Biochemist: The target is an ABM domain-containing protein from Desulfosarcina: MITILFSVRVVDGKVEAFHEFAEQATPLSRADDGCLGYVFHQQKDDPRNFVLREQWRDKEALAEHIKHLIAVFGPPKPGEQLPASMTALCESFDLKFYNVIGD

The starting nanobody, numbered sequentially, is: QVQLAETGGGLVQPGGARTLSCAASESISSLYSMGWYRQAPGKPRELVAEISRDGTTRYGDSLKGRFTISRDNAANTVNLQMNNLAPEDTALYYCNALVINDDGYRFYWGQGTQVTVSS

Computed backbone of the complex, before any changes:
């Protein structure tokens, strides 16, 4: 099982665009085989900050999901790992993999 | 680190054919998938074709069955055969590779090779 936290600070003036991205990406990702959870959160007292928590059955399920995101949102820029349309909304971002503690 | 080098681009007349090749610095049999994307001026980069490690292929919707992706393990290349080329196929064509492991995934991209279809 793979757990990812994707933290984003959105470019000033692009919060609505990122919210729309999150609303579009959520049902697509949840429908992908091997998706165990996919939930965006927006920080209450700073609406430019978002966190996505996602979980995948295995690395193959994650790989197929990433290919699906690229098919819908376009590929990364050369040398980058996330769709360019998505990173264009981000002032900064951090994507890290986590081990689950407990069940 | 995977390095990718595209060859085979150039000027082609409408209706013509061309084969692009992508050489990889690592064995292509060990990569999760390899593929081709293209970007025309003013348009987003789009999938052309991909081939997964198990031999499964996938093609972009706009290609009308004119393109074929294949692996050449002896040459350590992934090839894109393009037939019946039209001006709409003019683009910068990028090879990519996807590597996966227990700690994540990583895309690698070539620098691209230009295909220009002129009337």
């Amino acid at each position: 099982m793979i757990t990812i936290l994707f933290s984003v600070r959105v470019v000033d003036g692009k919060v609505e665009a990122f919210h729309e991205f999150a609303e579009q990406a959520t049902p697509l990702s949840r429908a992908d085989d091997g998706c165990l959870g996919y939930v965006f959160h927006q920080q209450k007292d700073d609406p430019r900050n978002f966190v996505l928590r996602e979980q995948w059955r295995d690395k193959e399920a994650l790989a197929e999901h990433i290919k699906h995101l690229i098919a819908v949102f376009g590929p990364p820029k050369p040398g980058e790992q996330l769709p360019a349309s998505m990173t264009a909304l981000c002032e900064s971002f951090d994507l890290k993999f986590y081990n689950v503690i407990g069940d | 680190q995977v390095q990718l080098a595209e060859t085979g681009g150039g000027l082609v007349q409408p209706g013509g054919a061309r084969t692009l090749s992508c050489a990889a610095s690592e064995s292509i049999s060990s990569l999760y998938s390899m593929g081709w994307y293209r970007q025309a001026p003013g348009k987003p980069r789009e999938l052309v074709a991909e081939i997964s490690r198990d031999g499964t292929t996938r093609y972009g919707d706009s290609l009308k069955g004119r393109f074929t992706i294949s692996r050449d393990n002896a040459a350590n290349t992934v090839n894109l055969q393009m037939n019946n080329l039209a001006p709409e196929d003019t683009a910068l064509y990028y090879c990519n590779a996807l590597v996966i492991n227990d700690d994540g995934y990583r895309f690698y991209w070539g620098q691209g090779t230009q295909v220009t279809v002129s009337s």

Structural biologist: The structures and changes in binding are all computed predictions, unconfirmed by measurement.

Biochemist: Does the Y105→Q + F107→Y variant weaken or strengthen association with the target?

Structural biologist: It is predicted to weaken it greatly. Both binder rings sit in CDR3: Y105 lies against target L62 and I66, and F107 against I66 and I70. The variant cannot be placed reliably, perhaps because more polar side chains suit this hydrophobic helix face poorly.

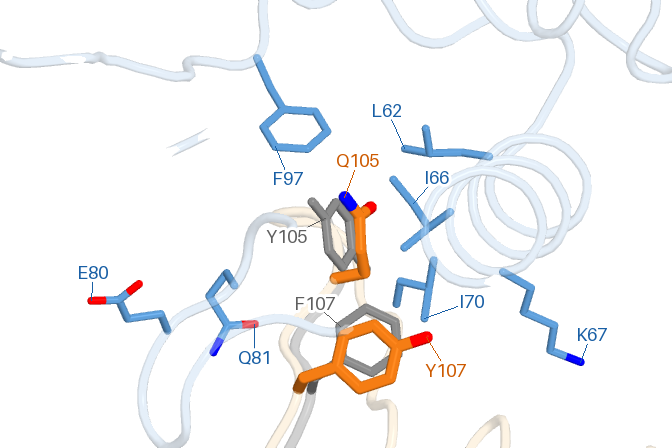
Y105→Q + F107→Y near target L62, I66 and I70, with old side chains gray, new ones orange and target residues blue. Each close-up shows one of several predicted models, with close polar atoms joined by dashes; the text follows the consensus of the predictions, so the two can differ.

Biochemist: Is D103→G + Y105→R favourable or unfavourable for binding?

Structural biologist: Strongly unfavourable in the prediction, with no dependable complex. Binder D103 only grazes target F97. Glycine may loosen CDR3, while arginine would bring a charge to the nonpolar patch under Y105.

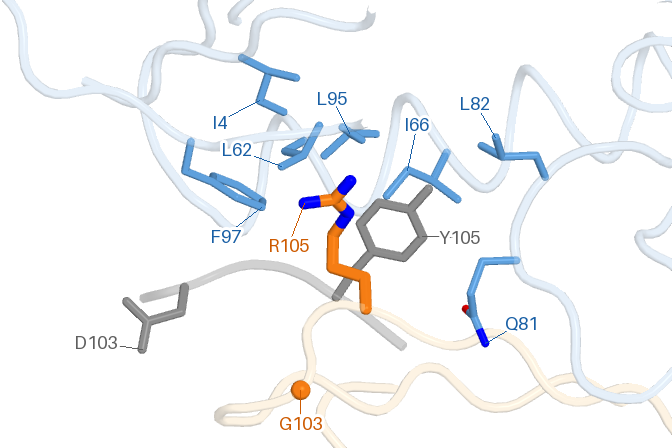
D103→G + Y105→R near target L62, I66 and F97.

Biochemist: Is S33→R + R106→L something I'd regret ordering?

Structural biologist: Probably; predicted binding gets much worse, and the binding mode is uncertain. In CDR1, S33 brushes target K67, which could repel an arginine. The other replacement removes the side chain resting against target Q81.

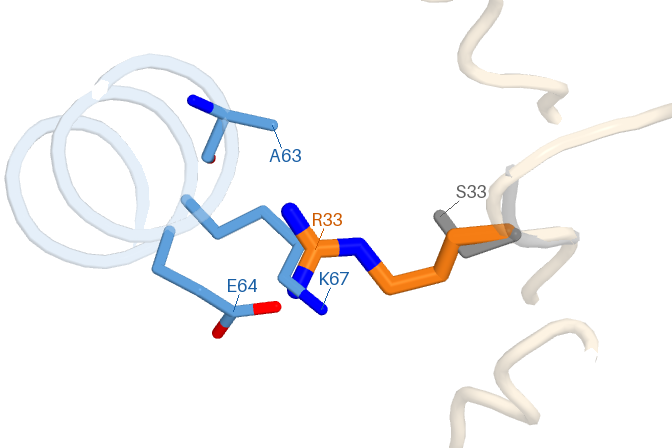
S33→R, overlaid on the parent's pose, near target A63, E64 and K67.

Biochemist: Is S52→D + Y105→L expected to enhance or reduce affinity?

Structural biologist: Expected to reduce it. Position 52, in CDR2, loses its faint contact with target K67. Leucine still covers target L62 and I66 and adds A63, but lacks tyrosine's hydrogen bond to the Q81 backbone. Binder D102 also loses its salt bridge to target K59, although binder N101 gains a backbone hydrogen bond there.

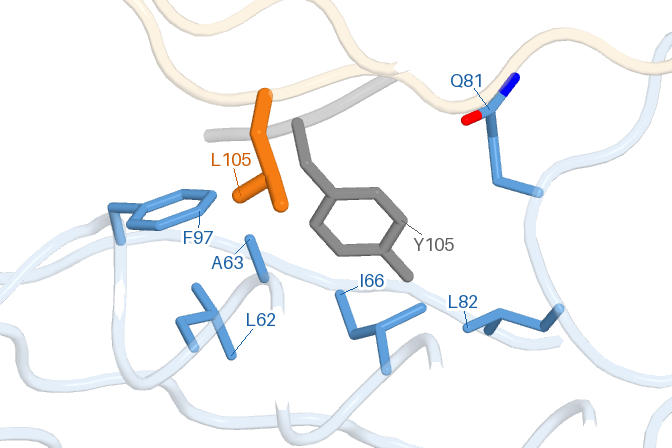
Y105→L near target L62, A63, I66 and Q81.

Biochemist: Does R58→F weaken or strengthen association?

Structural biologist: It strengthens the modelled association, and this becomes the parent sequence. In CDR2, R58 skims target K67, whereas phenylalanine makes no lasting contact, so the benefit looks indirect, possibly relief of charge repulsion. Binder R53 gains a salt bridge to target E60, Y32 meets target K59, and L98 shifts from target K67 to I66. The binder gives up Y32's hydrogen bond to target E64 and E50's salt bridge to target K67.

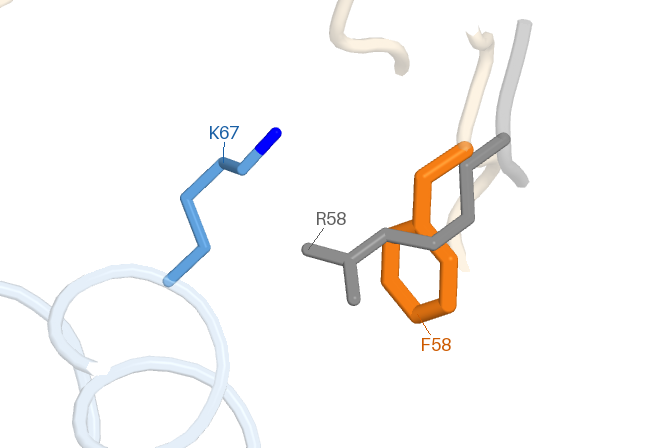
R58→F near target K67.

Biochemist: State whether R106→G + F107→N is favourable or unfavourable.

Structural biologist: Predicted to be very unfavourable, leaving no trustworthy arrangement. Binder R106 has no stable contact in this parent, but F107 nestles against target I66, I70 and P76. A small, polar asparagine probably cannot cover that surface.

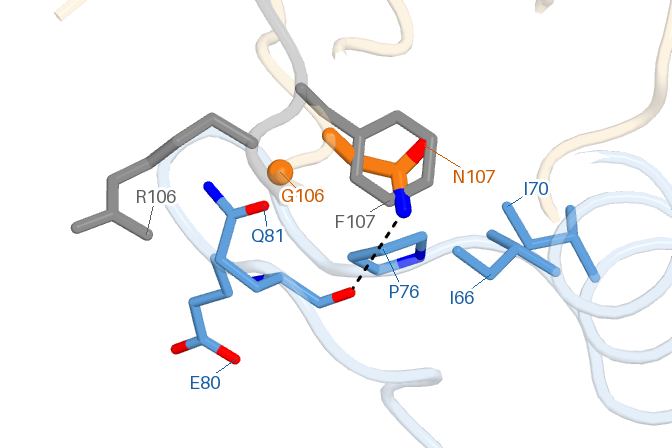
R106→G + F107→N near target I66, I70 and P76.

Biochemist: Would I regret ordering S52→L + G104→T?

Structural biologist: Probably; computed binding falls sharply, with no clear docking position. Binder S52 now hydrogen-bonds to target E64 and K67, which leucine's side chain cannot do. G104, in CDR3, only brushes target F97. This pair doesn't separate the two effects.

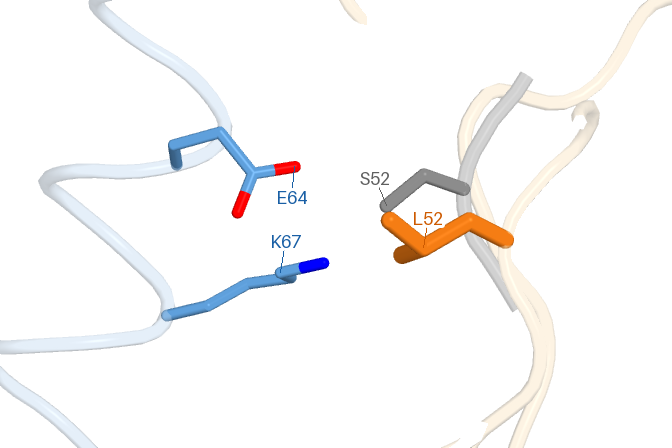
S52→L near target E64 and K67.

Biochemist: Is G104→S + F107→P expected to be affinity-enhancing or affinity-reducing?

Structural biologist: Expected to be severely reducing, and the complex is poorly defined. Proline removes the ring covering target I66, I70 and P76, and both replacements restrict the backbone, which may distort CDR3.

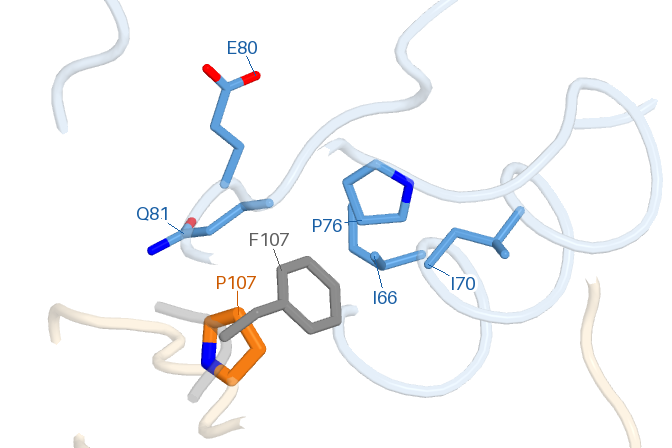
F107→P near target I66, I70 and P76.

Biochemist: Does D102→E + G104→T weaken or strengthen association?

Structural biologist: It weakens it greatly in the model. Binder D102's salt bridge to target K59 disappears, and both new CDR3 residues merely graze target F97. Binder L98 and I100 lose packing against target I66 and F97, respectively, though the polar links to target E64 and K67 return. Glutamate keeps the charge, so its extra length may matter.

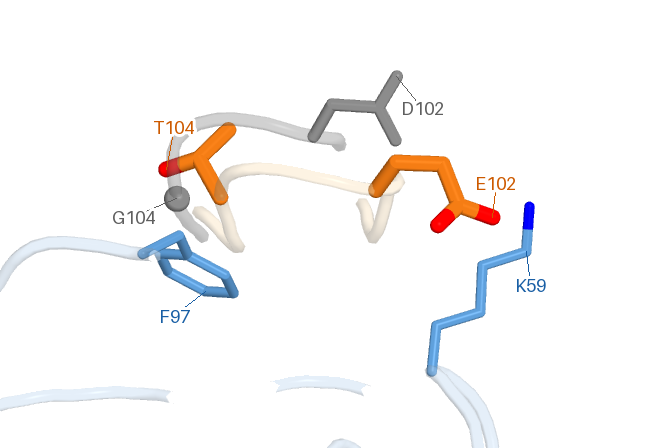
D102→E + G104→T near target K59 and F97.

Biochemist: Is L98→A + G104→E favourable or unfavourable?

Structural biologist: Highly unfavourable as computed, without a reliable placement. In CDR3, L98 rests against target A63 and I66. Alanine could leave a gap there, while glutamate would put a charge beside target F97.

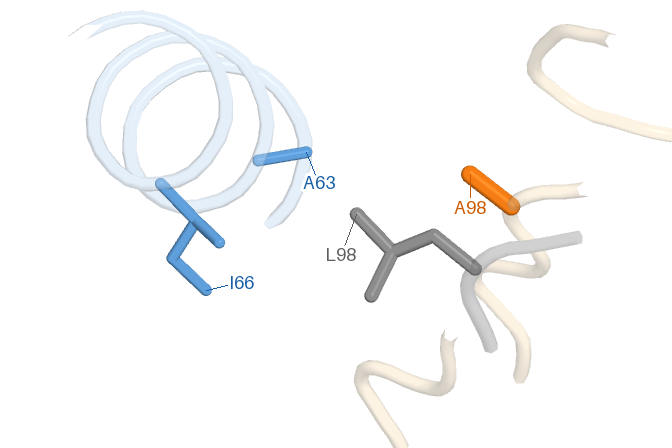
L98→A near target A63 and I66.

Biochemist: Is R53→D + N101→T an order I'd regret?

Structural biologist: Probably; predicted binding is far poorer, and no convincing complex emerges. Reversing the charge of R53, in CDR2, would turn its salt bridge with target E60 into repulsion. Binder N101 has only glancing contact with target K59 and F97, but could help shape CDR3.

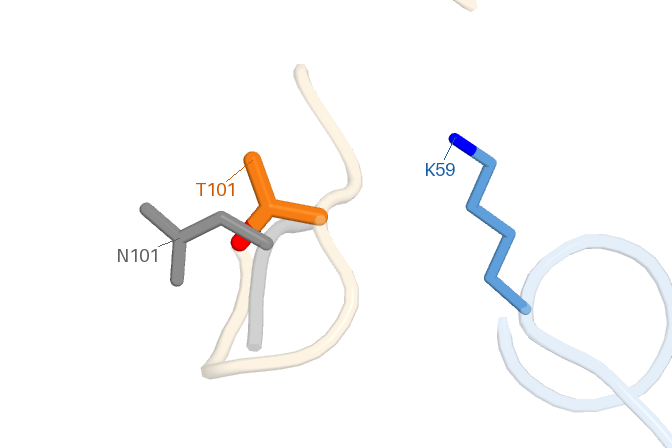
N101→T near target K59.

Biochemist: Should I expect D103→T + G104→T to enhance or reduce affinity?

Structural biologist: Expect it to enhance affinity; both replacements enter the parent sequence. Binder position 103 still just brushes target F97, while T104 hydrogen-bonds to target Q81. Binder E50 regains its salt bridge to target K67, and Y105 loses its bond to the target's Q81 backbone. G104→T also appears in two much poorer variants, so the outcome seems to depend on its partner.

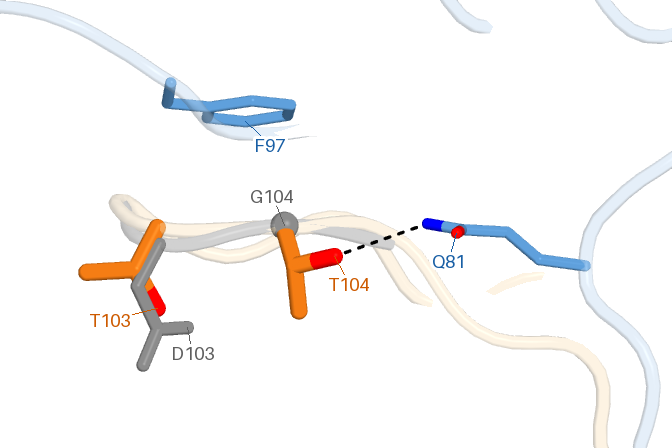
D103→T + G104→T near target Q81 and F97.

Biochemist: Does I100→L + Y105→S weaken or strengthen association?

Structural biologist: It is predicted to weaken it drastically, leaving the orientation unresolved. In CDR3, I100 fits against target K59, L62, A63 and F97, while Y105 now spans target I66, Q81, L95 and F97. Serine is probably too small, and leucine's different branching may fit less well.

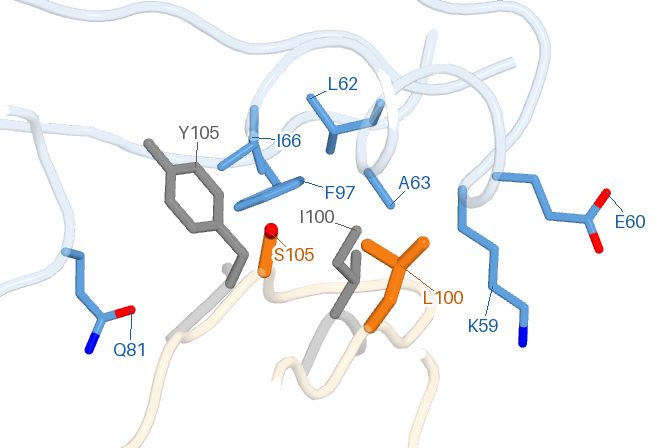
I100→L + Y105→S near target L62, I66, Q81 and F97.

Biochemist: State whether T103→V is favourable or unfavourable.

Structural biologist: Neither; it looks neutral in the prediction, so the parent sequence keeps threonine. A light contact with target F97 becomes a hydrogen bond between backbones, without evident benefit. The threonine hydroxyl appears dispensable.

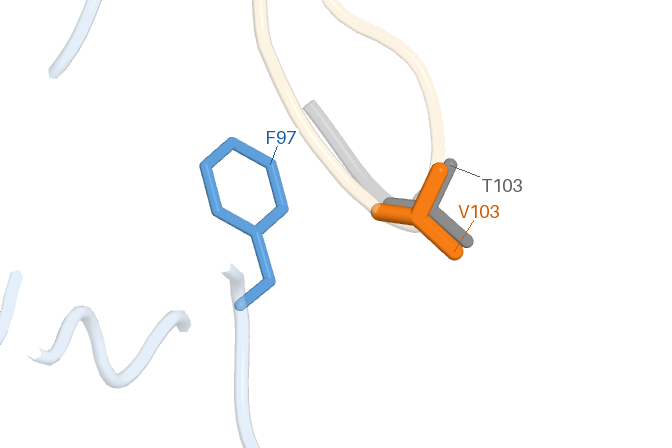
T103→V near target F97.

Biochemist: Would I regret ordering F107→S?

Structural biologist: Probably; modelled binding gets much worse, with no credible bound geometry. This replacement isolates binder F107, suggesting that its large nonpolar ring is needed against target I66, I70 and P76.

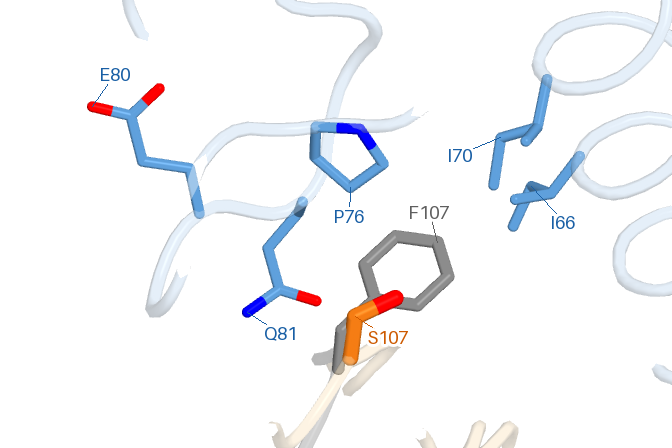
F107→S near target I66, I70 and P76.

Biochemist: Is L98→P + Y105→N expected to enhance or reduce affinity?

Structural biologist: Expected to reduce it steeply, and the binder has no settled position. Both original side chains contact target I66. Proline may disturb the base of CDR3, and asparagine lacks tyrosine's broad packing surface.

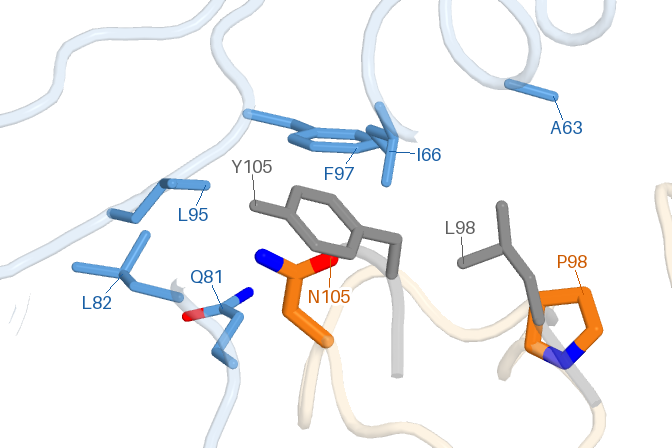
L98→P + Y105→N, overlaid on the parent's pose, near target A63, I66 and F97.

Biochemist: Does S29→L + T56→R weaken or strengthen association?

Structural biologist: It is predicted to strengthen it, and both replacements are kept. Position 29, in CDR1, has no persistent contact before or after. In CDR2, T56 has none either, but arginine reaches target E64 to form a salt bridge. That is a plausible explanation, though neither replacement is tested alone.

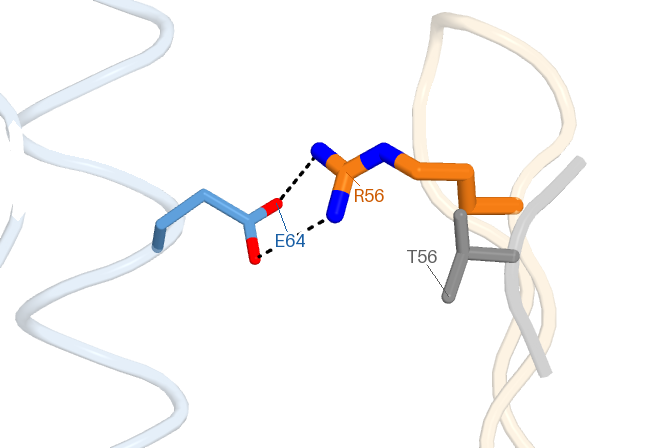
T56→R near target E64.

Biochemist: Which design is best overall?

Structural biologist: The one carrying S29→L + T56→R + R58→F + D103→T + G104→T. Its interface is confidently modelled, and it is predicted to bind far better than the start: QVQLAETGGGLVQPGGARTLSCAASESILSLYSMGWYRQAPGKPRELVAEISRDGRTFYGDSLKGRFTISRDNAANTVNLQMNNLAPEDTALYYCNALVINDTTYRFYWGQGTQVTVSS

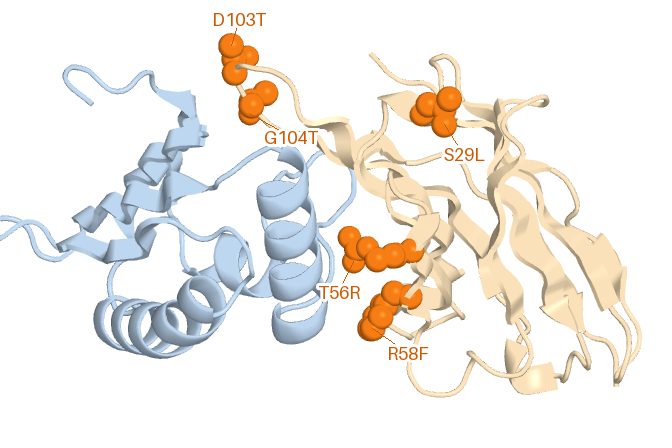
The final complex, with the target pale blue, the binder pale orange and side chains that differ from the start as orange spheres.

Biochemist: What does this target want from a binder?

Structural biologist: The predictions favour a hydrophobic CDR3 core: aliphatic L98 and I100 and aromatic Y105 and F107, covering the target helix at L62, A63, I66 and I70, along with nearby F97. Binder Y32 also lies on that helix, while framework Y37, R45 and W109 meet target P75 or P78.

Around the core, they favour complementary charges: binder R53 and R56 facing target E60 and E64, and binder E50 and D102 facing target K67 and K59. Binder T104 adds a hydrogen bond to target Q81, and binder position 103 accepts threonine or valine.

They argue most directly against losing the ring at binder position 107. Paired replacements also caution against changing Y105, shrinking L98, lengthening D102, reversing R53's charge or putting proline into CDR3.